The target is aspartate-semialdehyde dehydrogenase from Alphaproteobacteria.

Target sequence: MRHLATTAAAAAFLALAACGSEPEEEAPQDAAPAEEVAADTVRLNAEGLAVGDEAFLFNAGRSEVESALTRLLGEPARSATNRQCDAGPVDFVDYEGGLTVHFADGALVGWNWHLPYEGDAPLNEDVTVAGDVRLGQSRAEVEQREGYERIEDSTLGEEFRFGEVGGFIEADEVATLFAGTQCFLRGEEAAA

Starting binder sequence: ERLRLRFRARRGGGEEEEYDFDFDVDDDEDIEALERWARRHARELPFSVRLLLRLLFAAHARRR

Computed backbone of the complex, before any changes:
Amino acid sequence: MRHLATTAAAAAFLALAACGSEPEEEAPQDAAPAEEVAADTVRLNAEGLAVGDEAFLFNAGRSEVESALTRLLGEPARSATNRQCDAGPVDFVDYEGGLTVHFADGALVGWNWHLPYEGDAPLNEDVTVAGDVRLGQSRAEVEQREGYERIEDSTLGEEFRFGEVGGFIEADEVATLFAGTQCFLRGEEAAA
Amino acid sequence: ERLRLRFRARRGGGEEEEYDFDFDVDDDEDIEALERWARRHARELPFSVRLLLRLLFAAHARRR
């Protein structure tokens, strides 16, 4: 009786050796590399922005920043210089999809990202902000994030800060996000 | 309070235009005139200028 059971077990070993190992290597086939998605994005943060694999801190050179952004987002739609900004003249460069970048003296000094106005192109889905904050996010949702702070005495509206990233709520949702130098008309920027 | 907003703007690679506004933020007629102008030129204005004006108009509306 013991010898017949052993012979049947030997036949099962051939089936396991032939089939079991190779299907396990198929799992990597369904993984899209996260690096390819990151390489196709602009990621905004409190210290500057990243374009694909390139990081640009505030004070980065304008031509390098514009070249990288233009490659990914296309040609700038508009540009302007505000000569009345308290910190001196600021140059603005608009990209379609709600992103404006700010330069002073040929260096990156800020950015602003907002929901489209009437007649504007839709938001660019390739632009994000660090810290799990986004345009169109509800007030209730953003208020739950660690680091959220309401700016109680803002003269500009319902303003908040999320670390060094600023924002505005309009119609119960995040309508604007920004960092670095802005040229807002407010007493807080001009006075203590 | 009187404010002066002065900037130069270019759409794409197009012609550069200069804008120079002098207005009283507490004067309803000045703000309404600026708002009408901004609506007519909305597609020509950079985002940063449109945002600046939008915030200004919202602040004025809240004082009413």

Every structure here is a prediction, and every binding outcome is computed rather than measured.

## Mutant 1

Q: With the starting binder as the reference, what does P46L+L52M do?

A: Predicted affinity falls. In the reference, loop residue P46 rests on target A80, and L52 in helix 2 meets target L185. The mutant cannot be placed reliably on the target, so it is unclear whether losing the rigid proline or the branched leucine matters more.

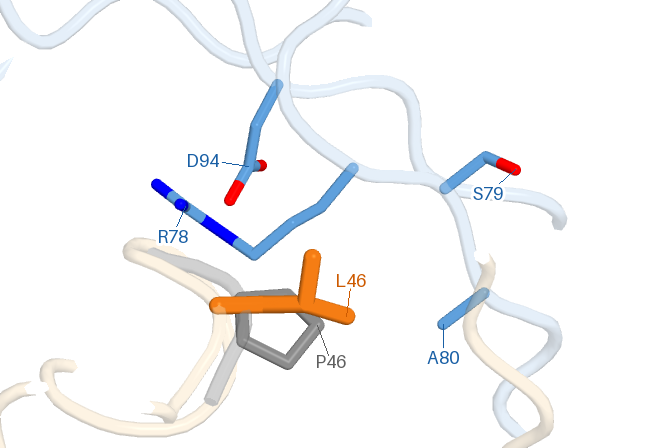
P46L near target R78, S79, A80 and D94, with the old side chain gray, the new one orange and target residues blue. Dashes in these pictures mark polar contacts in a single prediction; the discussion ignores those that don't recur across predictions.

## Mutant 2

Q: How does L52D+L55W, both in helix 2, fare?

A: Computed binding goes down, and no dependable bound structure emerges. The binder's leucines cover a hydrophobic patch, L52 against target L185 and L55 against target L156, F168 and F184. Burying a carboxylate there could be costly, and tryptophan may be too large.

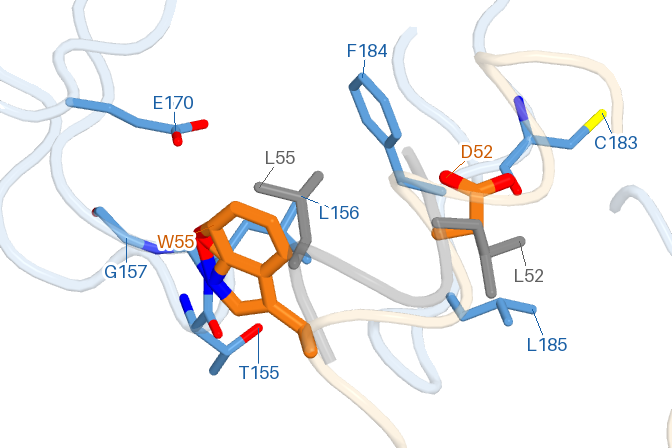
L52D and L55W beside target L156, F184 and L185.

## Mutant 3

Q: What follows from R50V+L52F?

A: The pair makes predicted affinity fall and leaves the binding mode uncertain. Binder R50 lies against target Y117 and forms a salt bridge with target D120, which valine cannot make. Phenylalanine keeps binder position 52 hydrophobic but changes the shape presented to target L185.

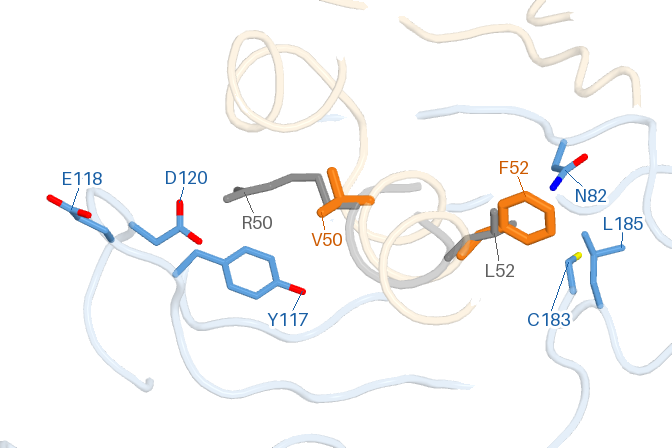
R50V and L52F with target N82, Y117, D120 and L185.

## Mutant 4

Q: How does R8Q+F47L compare with the reference?

A: Predicted affinity is about level, so the reference stays. In binder strand 1, Q8 keeps the backbone hydrogen bond to target T81 and replaces a like-charge encounter with target R83 by a hydrogen bond. In helix 2, L47 still touches target D94 and G98 but loses H114 and D120. A gain and a loss may be cancelling.

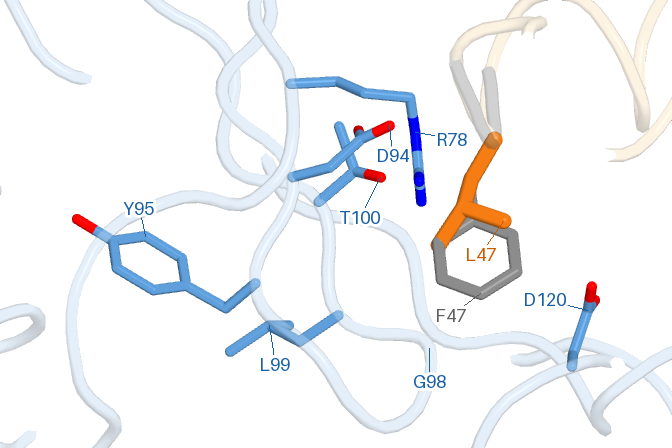
F47L among target D94, G98, T100 and D120.

## Mutant 5

Q: What is the effect of A9R+F47E?

A: Computed binding goes down, with no trustworthy placement. The ring of binder F47 sits against target D94, G98, H114 and D120, where the aspartates would probably repel glutamate. Binder A9 only grazes target S79 and A80, and arginine adds considerable bulk to that strand position.

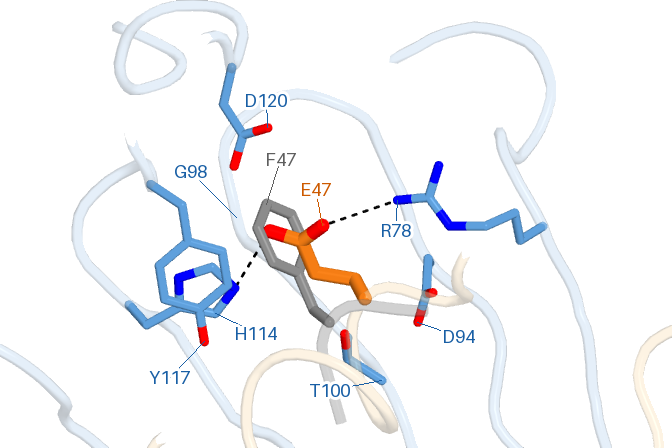
F47E facing target D94, G98, H114 and D120.

## Mutant 6

Q: Where does A9R+R50K+L52H lead?

A: It leads to a fall in predicted affinity and an ill-defined complex. Lysine keeps the charge of binder R50 but lacks the flat guanidinium group that may suit target Y117 and D120. Histidine puts a polar ring where leucine meets target L185. A9R is present again, so the blame cannot be divided.

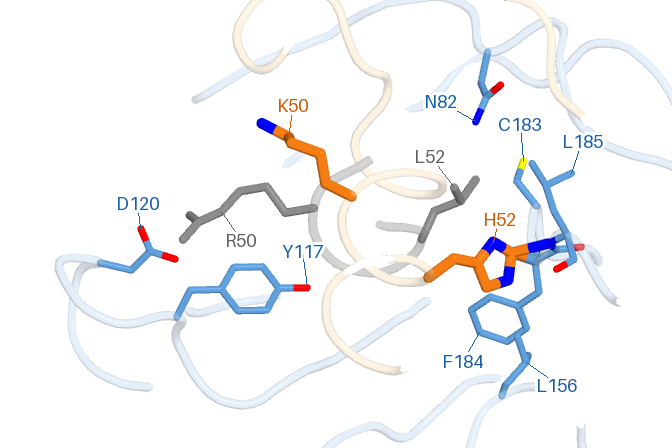
R50K and L52H near target N82, Y117, D120 and L185.

## Mutant 7

Q: What happens with L5K+R54M?

A: Predicted affinity falls, and the mutant's contacts cannot be read with confidence. Binder R54 in helix 2 leans on target Y117 and pairs with target E170, a salt bridge unavailable to methionine. Binder L5 has no consistent target contact, though a lysine there might disturb strand 1.

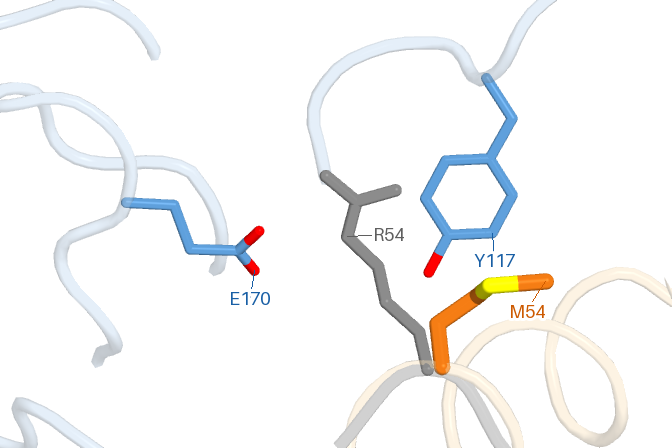
R54M overlaid on the reference pose, with target Y117 and E170.

## Mutant 8

Q: How does the binder respond to R10Y+R11Q+L55W?

A: Its computed binding goes down, and its position becomes uncertain. Binder R10 bonds to target S79 through the backbone, as tyrosine also could, while loop residue R11 touches target R78. This second loss involving L55W suggests crowding against target L156, F168 and F184, without proving it.

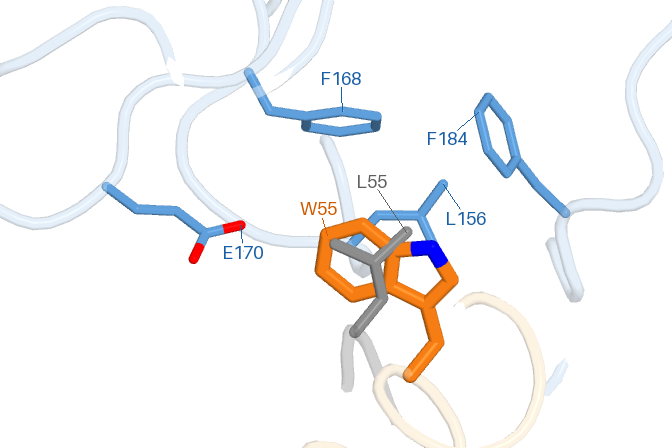
L55W against target L156, F168, E170 and F184.

## Mutant 9

Q: What comes of P46Y+R62S?

A: Predicted affinity falls, with no convincing bound arrangement. Tyrosine replaces the compact binder proline on target A80 and may loosen the loop entering helix 2. Near that helix's far end, serine is probably too short to copy the hydrogen bond from R62 to the backbone of target T155.

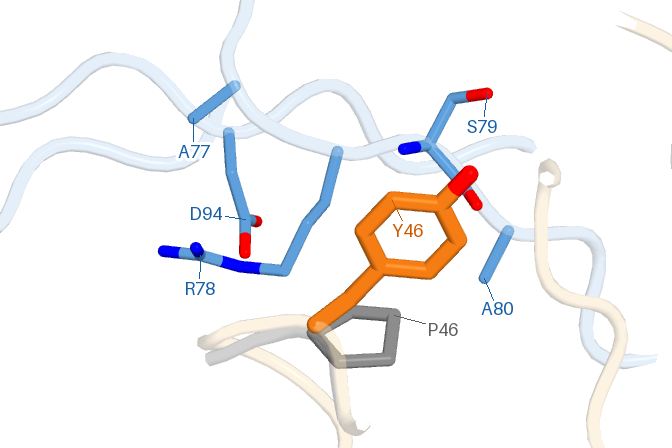
P46Y overlaid on the reference pose, near target R78, S79, A80 and D94.

## Mutant 10

Q: What does R11W+R50I do?

A: It sends computed binding down and gives no reliable complex. Tryptophan changes the binder loop beside target R78, and isoleucine removes the charge that pairs with target D120. Valine, lysine and isoleucine at binder position 50 all accompany losses, hinting that arginine matters, although none is tested alone.

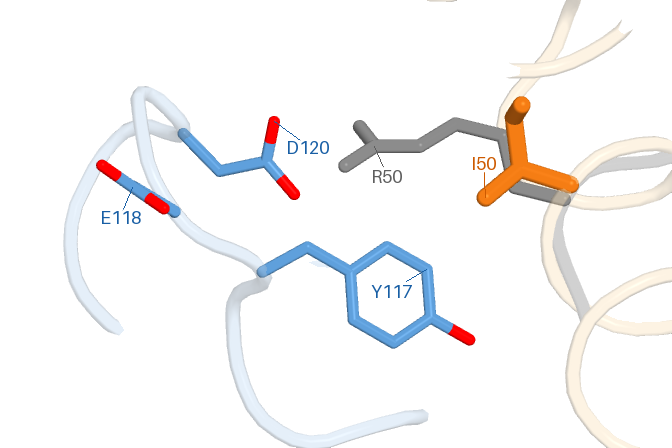
R50I beside target Y117, E118 and D120.

## Mutant 11

Q: How does L45Y+F47N turn out?

A: Predicted affinity falls, and the pose is unresolved. Binder loop residue L45 bonds to target R78 through its backbone, which says little about the preferred side chain. Asparagine at binder position 47 probably cannot cover the surface that phenylalanine spans between target D94 and D120.

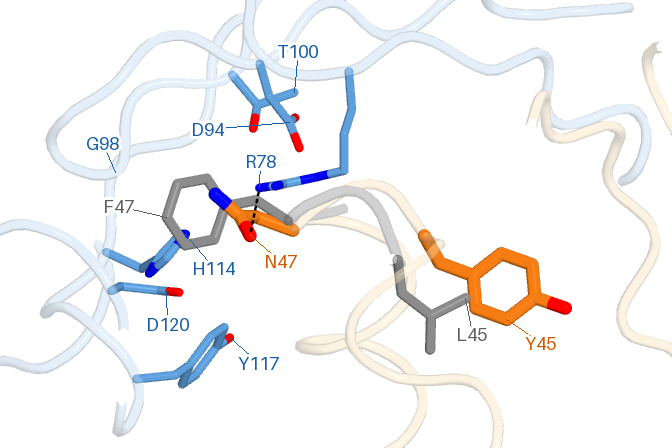
L45Y and F47N with target R78, D94, H114 and D120.

## Mutant 12

Q: What results from F7L+L52Q?

A: Predicted affinity rises, and this mutant becomes the reference. Binder L7 touches target N82, as phenylalanine does. Binder Q52 gives up target L185, hydrogen-bonds to N82 and rests on C183, while binder P46 gains target S79 and F92. A neutral amide may suit the polar rim of this patch better than the earlier replacements at position 52, but F7L could share the credit.

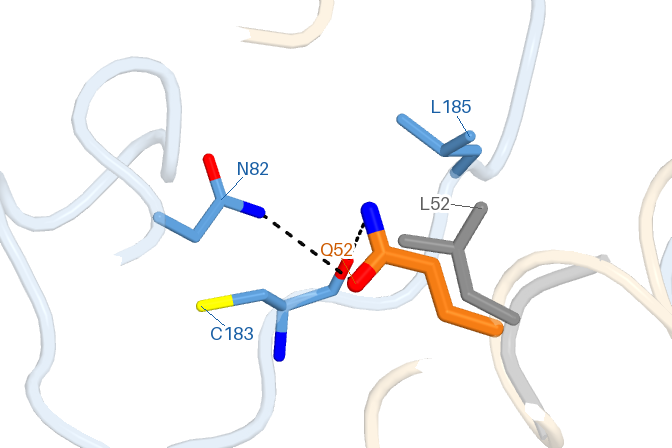
L52Q with target N82, C183 and L185.

## Mutant 13

Q: What does adding G12R+F47Y do?

A: Computed binding goes up, and both mutations are kept. Binder loop residue R12 retains the backbone bond to target A77, packs against E75 and A77, and bonds to the E75 backbone. Binder Y47 shifts its packing from target D94, G98 and D120 to H114 and Y117, and its backbone bonds to D94. A ring with a polar tip plausibly suits this mixed surface.

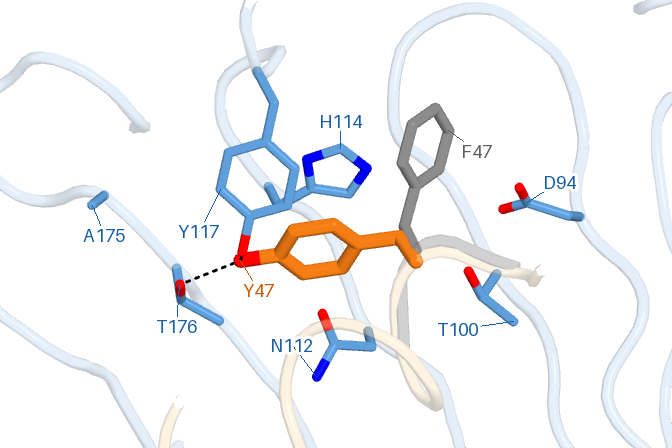
F47Y among target D94, T100, H114 and Y117.

## Mutant 14

Q: How does A9L+S48A perform?

A: Predicted affinity rises, making this the reference. Binder A48 loses serine's packing and hydrogen bond with target H102, but stays against F92, T100 and N112 and bonds to T100 through its backbone. Alanine may also steady helix 2. Binder L9 only brushes target S79 and A80, whereas A9 packs on A80, and binder R12 loses its bonds to target E75 and A77. The contacts do not readily explain the gain.

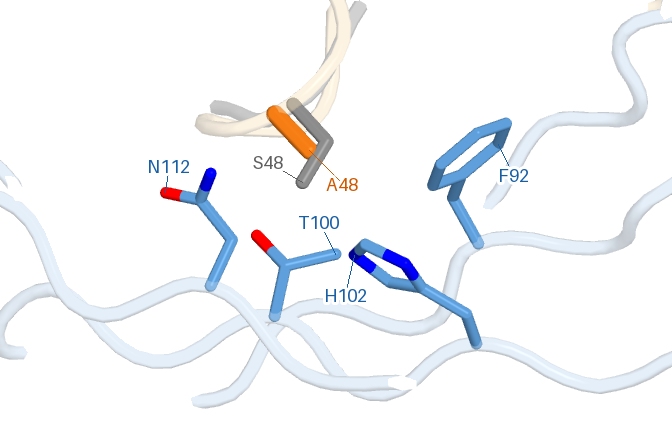
S48A beside target F92, T100, H102 and N112.

## Mutant 15

Q: What is the outcome of E1M+R10Y?

A: Computed binding is essentially unchanged, and neither mutation is kept. Binder M1 still touches target G187, shedding both a like-charge approach to E189 and a bond to the E188 backbone. Binder Y10 keeps its backbone pairing with target S79, adding packing on S79 and A80 and a hydrogen bond to T81. New contacts need not bring a net gain.

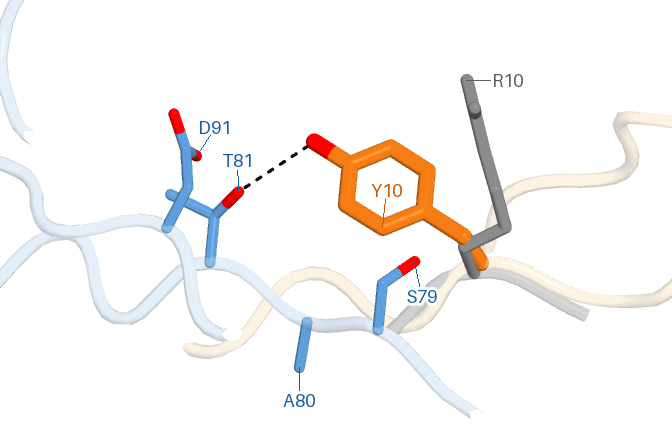
R10Y along target S79, A80, T81 and D91.

## Mutant 16

Q: What happens with R8E+R11P+V49I?

A: Computed binding goes up, and all three mutations enter the reference. Binder E8 keeps its backbone bond to target T81, packs on T81 and R83, and turns the like-charge encounter with R83 into a salt bridge. Nearby, binder R10 gains hydrogen bonds to target S79 and T81. Binder position 11 has no consistent contact before or after, and I49 meets target F92 as valine does. Charge reversal is the likeliest explanation, though it is not isolated.

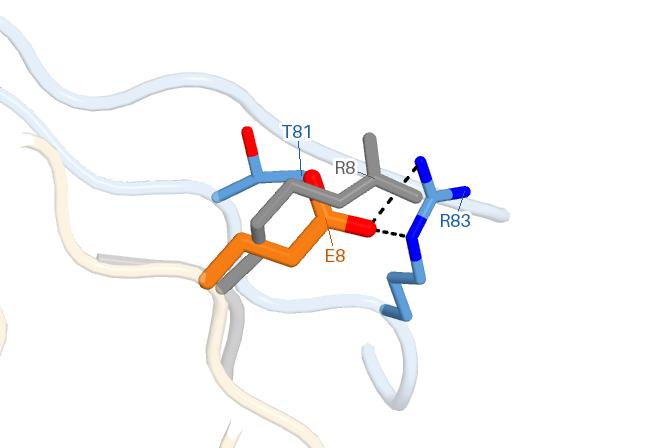
R8E beside target T81 and R83.

## Mutant 17

Q: How does L5V+L53F+L55F compare?

A: Predicted affinity falls, so the reference stands. Binder F55 meets the same target residues as leucine, L156, F168 and F184, while V5 hardly reaches the target and position 53 makes no lasting contact. Binder E1, R4 and L56 lose their packing on target G187, Q84 and L185, respectively. The larger rings may be nudging the binder out of position.

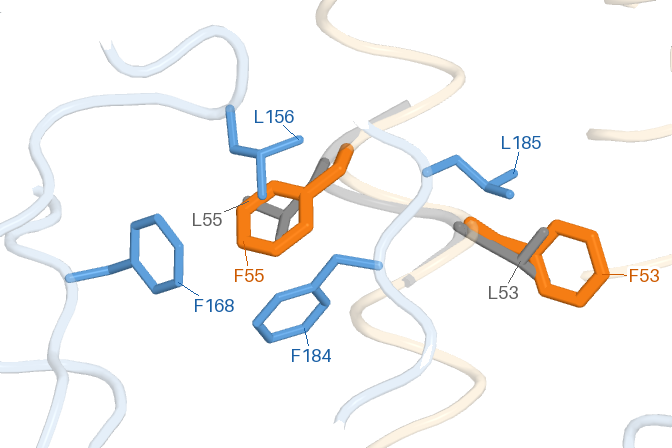
L53F and L55F with target L156, F168, F184 and L185.

## Mutant 18

Q: What does L45D+L53V do?

A: Predicted affinity falls sharply, with no credible pose, and neither mutation is kept. Binder L45 only skims target R78 and D94, and L53 has no regular contact, so direct contacts explain little. These leucines may support the binder's own fold, and aspartate might be repelled by target D94.

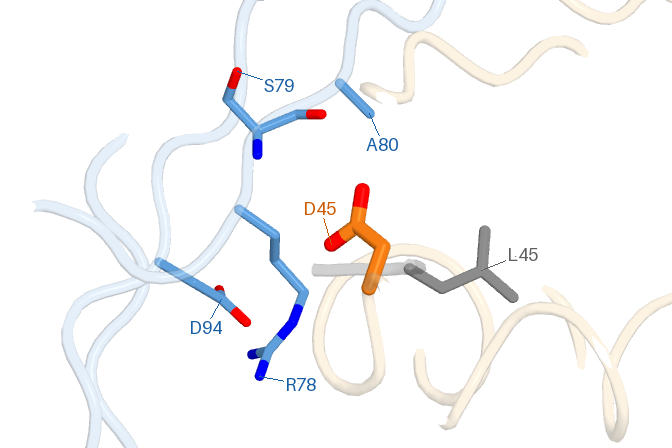
L45D overlaid on the reference pose, near target R78, S79, A80 and D94.

## What the predictions favor

The best design is mutant 16, whose predicted affinity is far above that of the start. It carries F7L+R8E+A9L+R11P+G12R+F47Y+S48A+V49I+L52Q.

Final binder sequence: ERLRLRLELRPRGGEEEEYDFDFDVDDDEDIEALERWARRHARELPYAIRLQLRLLFAAHARRR

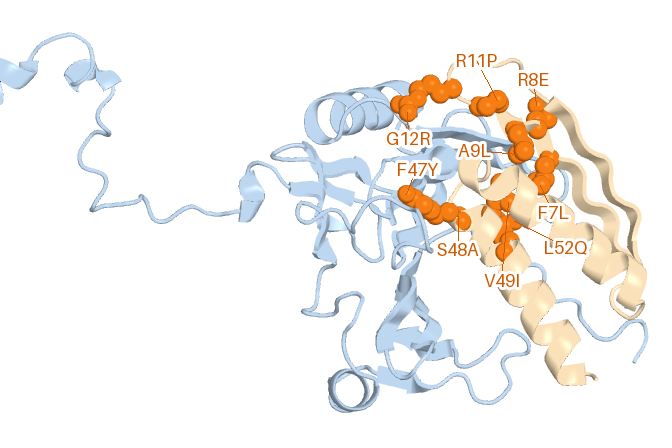
The final complex, with the target pale blue, the binder pale orange and side chains that differ from the start as orange spheres.

The predictions favor a binder that pairs one strand with the target and lays a helix alongside. In the strand, binder positions 6, 8 and 10 make backbone bonds to target R83, T81 and S79. An acidic side chain at position 8 complements target R83, and binder R10 pairs with target D91.

Around the start of the helix, the favored binder has proline at 46, tyrosine at 47 near target D94 and Y117, and a small residue at 48 and an aliphatic one at 49 against target F92. Binder R50 and R54 flank target Y117 and form salt bridges with target D120 and E170. Leucines at binder positions 51, 55 and 56 cover the target's L156, F168, F184 and L185 patch, with glutamine at 52 reaching target N82 and arginine at 62 reaching the backbone of target T155.

The predictions argue against replacing binder P46, R50 or R54, and against glutamate or asparagine at 47, aromatic rings at 55, arginine at 9, and changes to the leucines at 45 and 53. Every mutant combines mutations, so each of these preferences remains an inference.